How do you hold on to a protein surface that mixes acidic and basic side chains with small residues and a little exposed hydrophobic area? A binder has to fit the shape while finding partners for the polar groups it takes out of water. That is the problem posed by this site on a GbsR/MarR family transcriptional regulator from Streptomyces.

The target sequence, which may be one domain of the protein: MDDRTLAYTDRMAAFYAREYGFPPVAGRVLGYLLVCQPPQQTIAQLAGGLLASRSAIVGAVDLLAGHHAVRRTRSAGQRADYIGLDPRALEPSGFEGATYRQQAELAREALRLLDEGDTQRRSIIEEAAAFYDFMAERMPQLLDEWHAQRVRPRERD

The starting design, a 65-residue minibinder with three helices: SKERLREREAEIERIIRRYRSGELTKAEFLREAQRLFERFADDFDDEDEPEFERLRRAILEAARE

A model of the two together, with the target as the first chain:
Amino acid sequence: MDDRTLAYTDRMAAFYAREYGFPPVAGRVLGYLLVCQPPQQTIAQLAGGLLASRSAIVGAVDLLAGHHAVRRTRSAGQRADYIGLDPRALEPSGFEGATYRQQAELAREALRLLDEGDTQRRSIIEEAAAFYDFMAERMPQLLDEWHAQRVRPRERD
Amino acid sequence: SKERLREREAEIERIIRRYRSGELTKAEFLREAQRLFERFADDFDDEDEPEFERLRRAILEAARE
């Protein structure tokens, strides 16, 4: 792995830590798997390539697999699992739509726990719930528009 | 163990010296570092994490030259 790839994986680490609270090694693993050769790697290869401990790599892979970003596979005759991008990682996730519905329901539950006199917090939470409902409705429509556009190109990637 | 920690540090220091002296190119240096970390990964416990981050940082700082 060259120093340009190491720099890229560090930029991925900073982004995912800032935006999603991931440990930095998780963004490094994801960034490396986007560009590595071969496209599938063992835990030991990831540890060597990213200059990281096995424990950090295992934790990162488990986290990313839970988000459907990477996948473990084992081929016949191999002693170790191979890690690569999950095919679902390249598709828009319905997860965001379901997440918005869940967030709206949690917000409404918070309103049931709040004192009716706490008008300031109630107002903030009511607005958040309305936003989440709006996104839950609109996200499927946006994904449908994307899928219609995506199907047109010269060849599917 | 403290003996393994010293051995890993000594190996990293040796490849940094070889790089700084011109014996290794940057590409050779990074390949040696990756080979060492791949080997180190098999005999690690969680208490060694600060060591790995320190060694990683030393490698990357040296490679910037």

Every structure and outcome here is computed, and none has experimental support. Each step mutates the best design so far, beginning with a design that the modelling cannot place on the target with confidence.

## Step 1: Leu30, Gln34 and Glu38

Do Leu30→Ile, Gln34→Arg and Glu38→Ser together affect how the binder binds? They seem to: predicted binding weakens.

All three sit on the binder's second helix, where they add a branched side chain and a positive charge and remove an acid. Neither design has a reliable pose, so contacts cannot explain the decline or single out a mutation. The starting design stays.

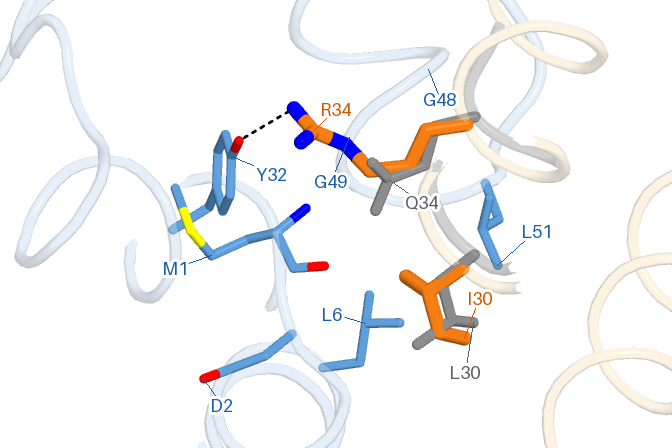
Gln34→Arg and Leu30→Ile near target Leu6, Tyr32, Gly48, Gly49 and Leu51, with old side chains in gray, new ones in orange and target residues in blue. These views use one predicted model apiece and draw its polar contacts as dashes; some don't hold up in repeat predictions, and the text doesn't count them.

## Step 2: Glu38

Which binds more tightly, the Glu38→Ala variant or the starting design? Neither; the predictions look equivalent.

Alanine suits a helix and removes a negative charge, but the binder's placement remains uncertain. With no dependable interface to read, we learn little about this position. The mutation is dropped.

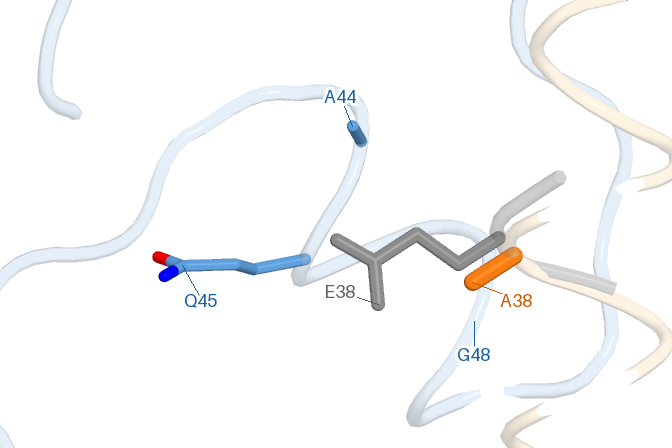
Glu38→Ala with target Ala44, Gln45 and Gly48.

## Step 3: Phe52

What does Phe52→Ala do to the binder's recognition of the target? Predicted recognition improves.

The binder now settles into a credible pose, with Ala52, on its third helix, resting against target Ser53. A plausible reading is that the phenyl ring is too bulky for this spot, while a methyl group lets the helix approach. Ala52 is carried forward.

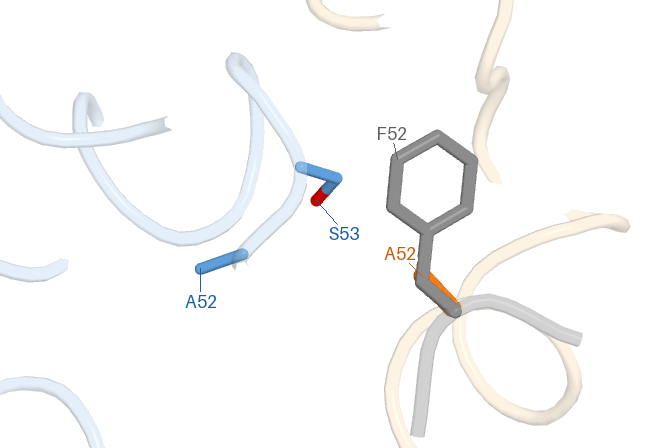
Phe52→Ala beside target Ala52 and Ser53.

## Step 4: Arg56

What does Arg56→His do to the interaction? It loosens it, according to the prediction.

Arg56, on the binder's third helix, forms a salt bridge with target Asp10, hydrogen bonds to the backbone of target Leu50, and lies against target Leu51 and Arg28, despite sharing the latter's charge. With histidine, the pose becomes uncertain. Shorter and mostly uncharged, histidine probably cannot do all these jobs. Arginine stays.

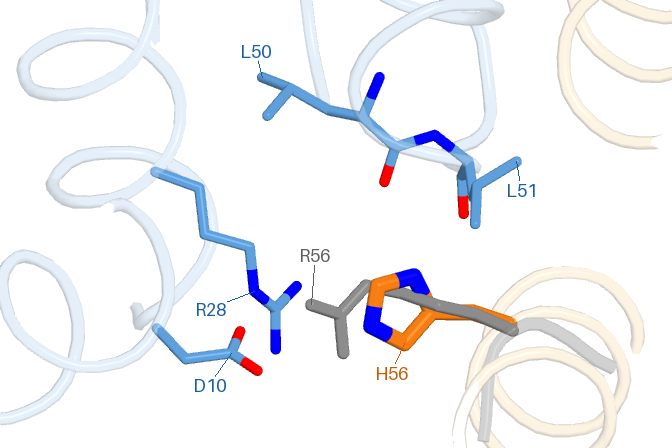
Arg56→His among target Asp10, Arg28, Leu50 and Leu51.

## Step 5: Glu49

Could Glu49→Asp cost the binder some of its grip? Yes, the modelled grip loosens sharply.

Near the start of the binder's third helix, Glu49 hydrogen bonds to target Ser55 and touches target Ala56. Aspartate keeps the charge, yet no dependable pose survives. Being a methylene shorter, it may fail to reach, and it is also less favorable in a helix. Glutamate is retained.

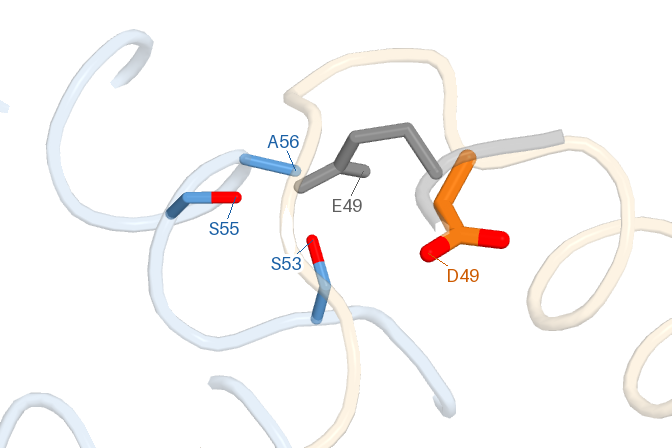
Glu49→Asp near target Ser53, Ser55 and Ala56.

## Step 6: Arg56 again

Does the Arg56→Glu variant match, exceed or fall short of the best design so far? Its predicted binding falls far short.

Again the binder loses its defined placement. Glutamate might seem a good partner for target Arg28, but it would put an acid where arginine pairs with target Asp10, and it cannot donate a hydrogen bond to the target's Leu50 backbone. Together with histidine, this suggests that the position needs a long, positive hydrogen-bond donor. Arg56 remains.

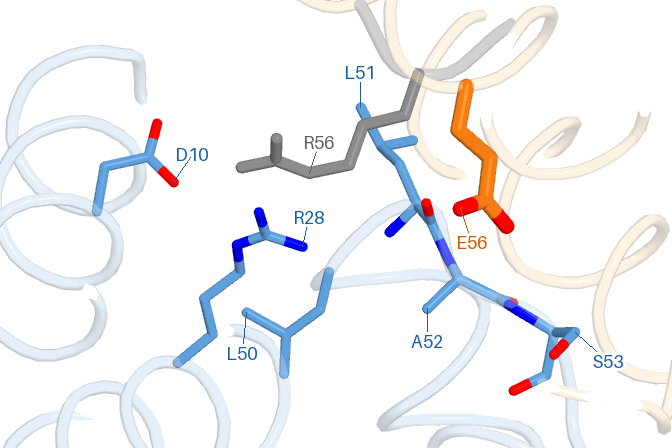
Arg56→Glu, laid onto the earlier design's pose, with target Asp10, Arg28, Leu50 and Leu51.

## Step 7: Asp42

Does Asp42→Glu affect binding? It seems to: predicted binding improves greatly.

At the end of the binder's second helix, Asp42 only grazes target Arg54, whereas Glu42 packs against target Ala44. Binder Ala41 also comes to rest on target Arg54, while binder Leu30 loses touch with target Leu6. The longer, more helix-friendly side chain may help this end of the helix seat itself. Glu42 makes no salt bridge to the target, which points toward shape as the explanation. The mutation is kept.

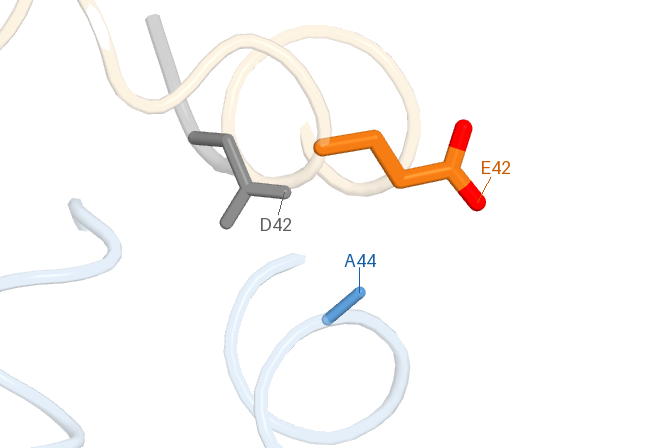
Asp42→Glu beside target Ala44, with the old binder laid onto the new pose.

## Step 8: Lys26

Which binds more tightly, the Lys26→Glu variant or the best design so far? The best design so far, by a wide predicted margin.

Lys26, early in the binder's second helix, forms a salt bridge with target Asp3. Glutamate puts a negative charge next to that same aspartate. Trading attraction for repulsion is the likely cause, although this swap cannot separate the lost bridge from the new repulsion. Lysine stays.

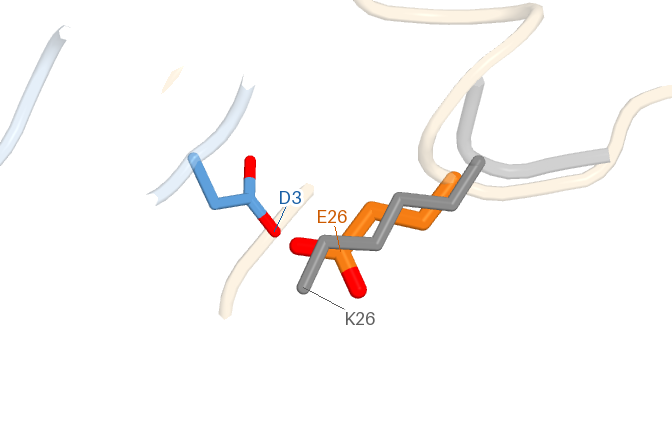
Lys26→Glu and target Asp3.

## Step 9: Asp42's replacement, Phe44 and Glu47

How do Glu42→Met, Phe44→Glu and Glu47→Asp together change recognition of the target? In the model, recognition improves.

Positions 44 and 47 lie in the loop between the binder's second and third helices. Phe44 packs against target Arg54; Glu44 keeps that contact and adds a salt bridge. Like the glutamate before it, Asp47 touches target Ser55 and hydrogen bonds to its side chain and backbone, but it also bonds to the backbone of target Arg54. Binder Ala41 gains a backbone hydrogen bond to that arginine too, while Met42 only brushes target Ala44.

Better polar pairing around target Arg54 is a reasonable explanation, but no mutation can be credited alone. All three are carried forward.

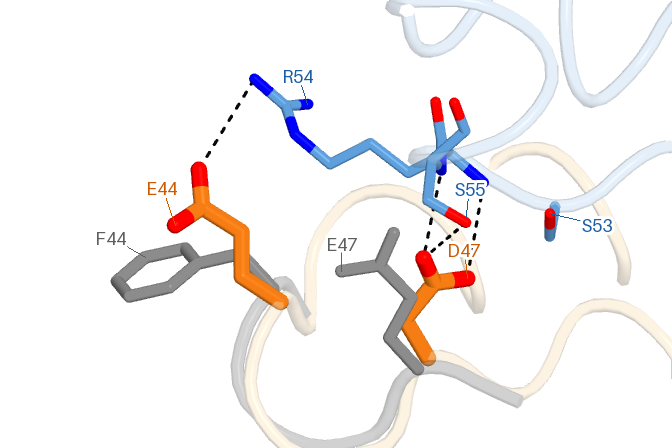
Glu47→Asp and Phe44→Glu with target Ser53, Arg54 and Ser55.

## Step 10: Glu38 again

What does Glu38→Lys do to the interaction? Nothing notable; the modelled interaction holds.

Binder Glu38 lies against target Ala44 and Gln45, and lysine keeps only the alanine contact. Elsewhere, binder Gln34 gains a hydrogen bond to the backbone of target Gly49, and binder Ala41 loses its bond to target Arg54. Neither side chain at position 38 has a charged partner, which may be why reversal is tolerated. Glu38 stays.

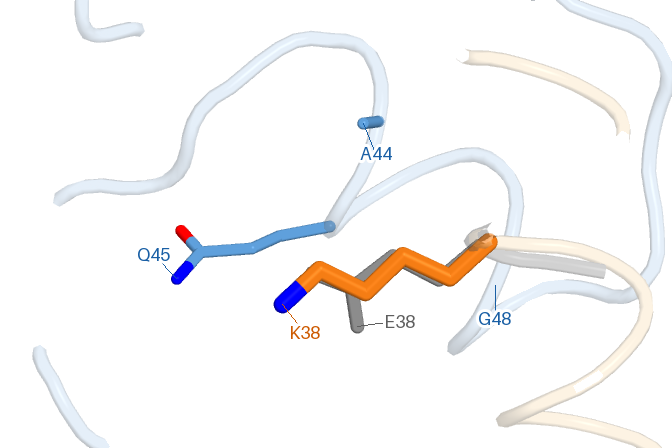
Glu38→Lys near target Ala44, Gln45 and Gly48.

## Step 11: Pro50

Could Pro50→Glu cost the binder some grip? No, the predicted grip stays about as before.

Neither residue, near the start of the binder's third helix, makes lasting contact with the target. Binder Glu44 loses its packing and salt bridge with target Arg54, and binder Ala41 its hydrogen bond there, while binder Leu30 picks up target Asp2. The unchanged outcome cautions against treating that salt bridge as essential. Proline is retained.

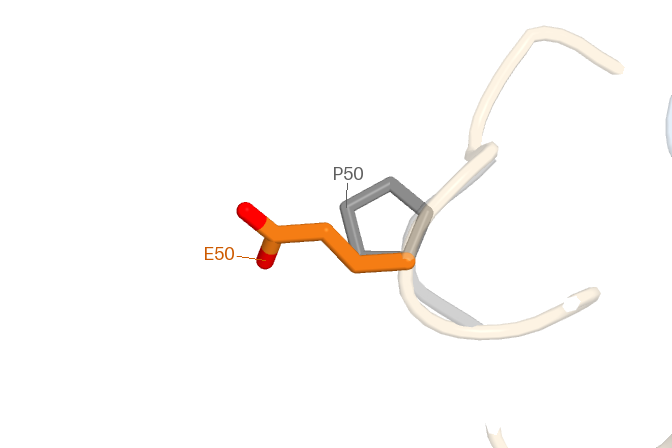
Pro50→Glu, with no target residue close enough to draw.

## Step 12: Arg39

Does the Arg39→Glu variant match, exceed or fall short of the best design so far? It roughly matches its predicted binding.

This second-helix position has no consistent target contact with either charge, although binder Gln34 again bonds to the target's Gly49 backbone. Compared with step 8, this suggests that a charge matters most when it has a close partner. The mutation is not kept.

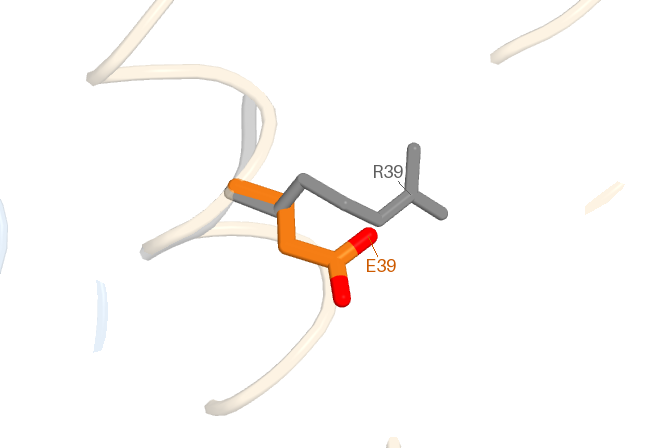
Arg39→Glu, with no target residue within drawing range.

## Step 13: Arg31, Pro50 and Ile59

Do Arg31→Ser, Pro50→Glu and Ile59→Val together affect binding? They don't appear to in the prediction.

Binder positions 31 and 50 stay clear of the target before and after. On the third helix, Val59 packs against target Leu51 as isoleucine does, and binder Leu60 now packs there as well. That hydrophobic patch seems to remain covered. None of the three is adopted.

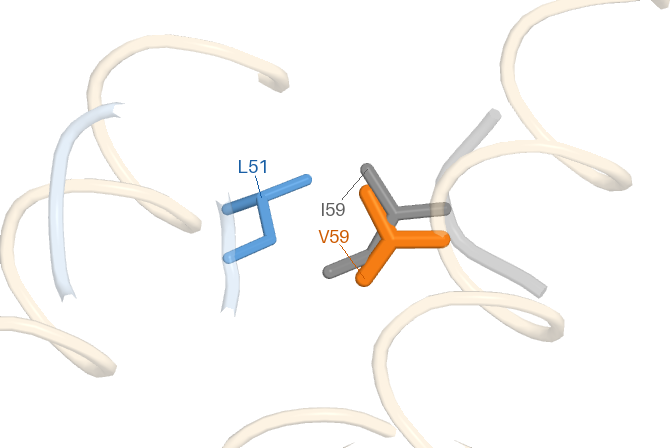
Ile59→Val beside target Leu51.

## Step 14: Ala63

Which binds more tightly, the Ala63→Leu variant or the best design so far? Neither; their computed binding looks equivalent.

Near the end of the binder's third helix, the larger leucine finds no regular target contact, just as alanine finds none. Other contacts shuffle: binder Leu30, Gln34 and Asp47 gain contacts with target Asp2, Gly49 and Arg54 respectively, and binder Glu53 loses its salt bridge to target Arg28. Extra hydrophobic bulk probably offers little without a surface to bury it against. Alanine stays.

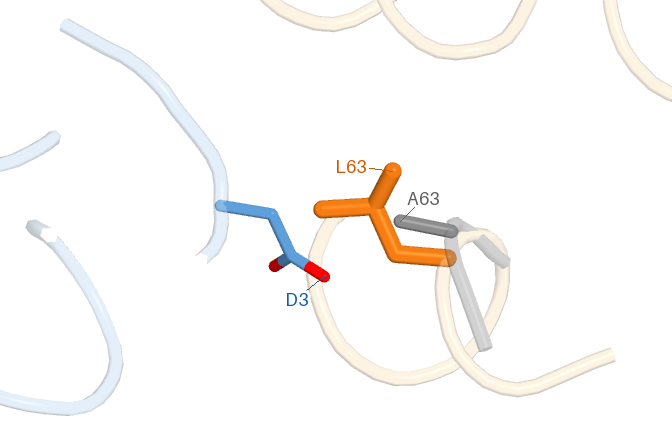
Ala63→Leu and target Asp3.

## Step 15: Ile59

What does Ile59→Val alone do to recognition? Predicted recognition looks essentially the same.

Valine preserves the packing on target Leu51, binder Leu60 again joins in, and binder Gln34 bonds to the target's Gly49 backbone. As step 13 suggests, either branched hydrophobic side chain serves here. With nothing gained, Ile59 remains.

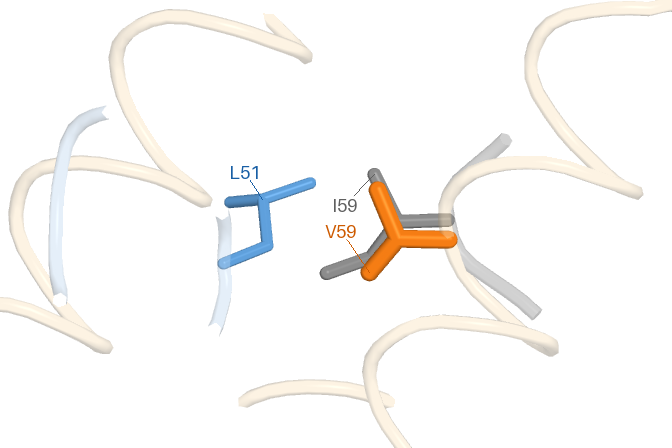
Ile59→Val on its own, with target Leu51.

## Step 16: Phe37, Glu44 and Leu60

What do Phe37→Leu, Glu44→Arg and Leu60→Met do to the interaction? The prediction is that they loosen it severely.

Phe37, on the binder's second helix, covers target Leu51 and Ala52, but leucine reaches only Leu51. Arg44 still touches target Arg54, with like charges replacing the salt bridge. Binder Leu60 skims target Leu6, Asp10 and Leu51, and methionine skims only Asp10.

The changes spread: binder Lys26 loses its bridge to target Asp3, and binder Asp47 loses its packing and backbone bond with target Ser55. New contacts from binder Gln34 and Asp48 evidently do not compensate. Repulsion and reduced packing are both plausible causes, and this step cannot separate them. All three mutations are discarded.

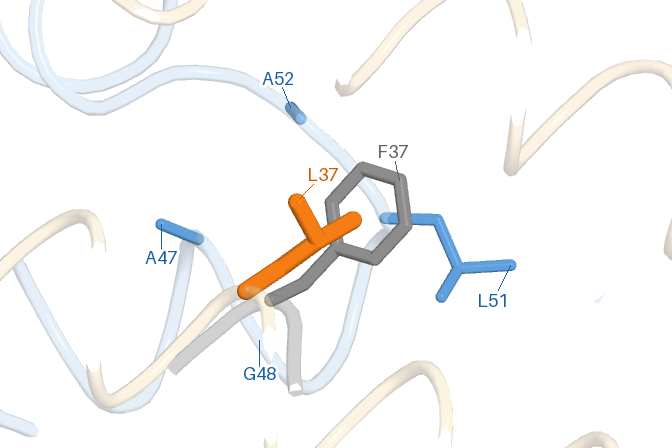
Phe37→Leu near target Ala47, Gly48, Leu51 and Ala52.

## Step 17: Ile15

Could Ile15→Ala cost the binder some grip? No, the modelled grip is about the same.

Position 15 is on the binder's first helix, and neither side chain engages the target, which probably explains the indifference. This says little about the stability of the binder itself. Isoleucine is retained.

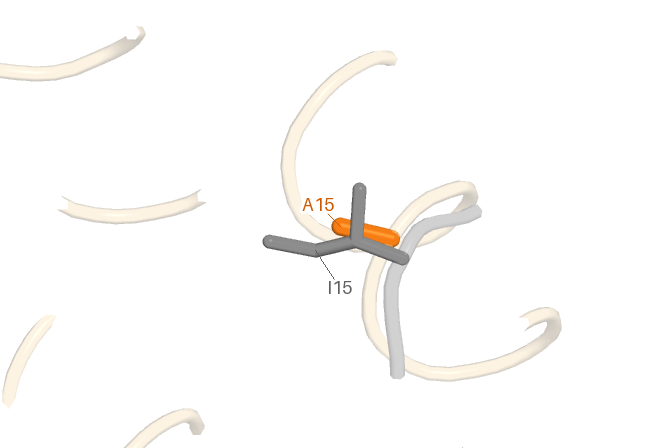
Ile15→Ala, with no target residue near enough to show.

## Step 18: Lys2

Does the Lys2→Glu variant match, exceed or fall short of the best design so far? It is predicted to roughly match it.

This first-helix position has no persistent target contact with either charge. Binder Asp47 gains packing on target Arg54, and binder Glu53 again loses its bridge to target Arg28 at no evident cost. Lysine stays.

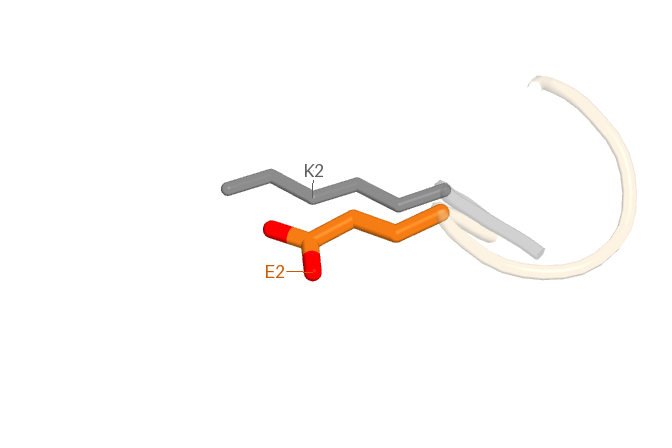
Lys2→Glu, with no target residue close enough to appear.

## Step 19: Ala27

Does Ala27→Ser affect binding? It doesn't appear to: the prediction hardly moves.

Although it neighbors Lys26 on the binder's second helix, this position holds no steady contact with the target, and the added hydroxyl finds no partner there. Ala27 remains.

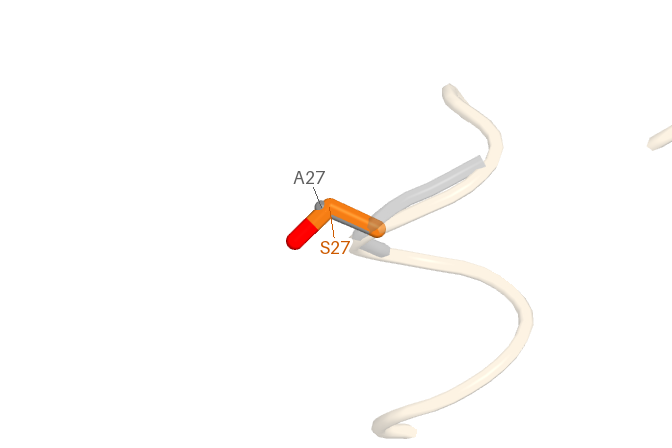
Ala27→Ser, with no target residue in drawing range.

## What this target wants

The best design overall comes from step 9 and carries Asp42→Met, Phe44→Glu, Glu47→Asp and Phe52→Ala. It has a confidently modelled interface and far better predicted binding than the start.

Its sequence: SKERLREREAEIERIIRRYRSGELTKAEFLREAQRLFERFAMDEDDDDEPEAERLRRAILEAARE

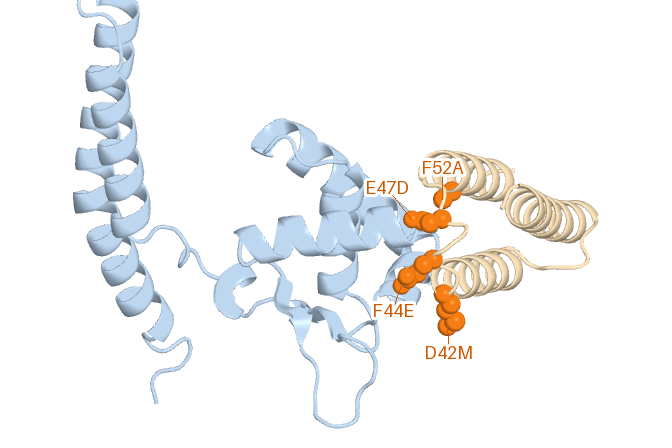
The whole final complex, with the target in pale blue, the binder in pale orange and side chains that differ from the start as orange spheres.

The predictions favor an interface built from the binder's second and third helices and the loop between them. The clearest preferences are Lys26 opposite target Asp3, Arg56 reaching target Asp10 and the Leu50 backbone, Glu49 over aspartate beside target Ala56, and a small side chain at position 52 against target Ser53. At position 42, glutamate is favored over aspartate, while methionine appears only as part of a combination.

Around target Arg54 and Ser55, the predictions favor acidic loop residues, Glu44 and Asp47, alongside a small Ala41, though none is tested alone. Binder Phe37 and Ile59 give hydrophobic cover to target Leu51, and valine does as well at 59. Binder Gln34 lies over target Gly48 and Gly49. Binder position 38 accepts either charge, and the bridge from binder Glu53 to target Arg28 looks dispensable.

The predictions argue against an acid at binder position 26 or 56, histidine at 56, aspartate at 49 and phenylalanine at 52. With less certainty, they also argue against a positive charge facing target Arg54 or a smaller side chain in place of binder Phe37.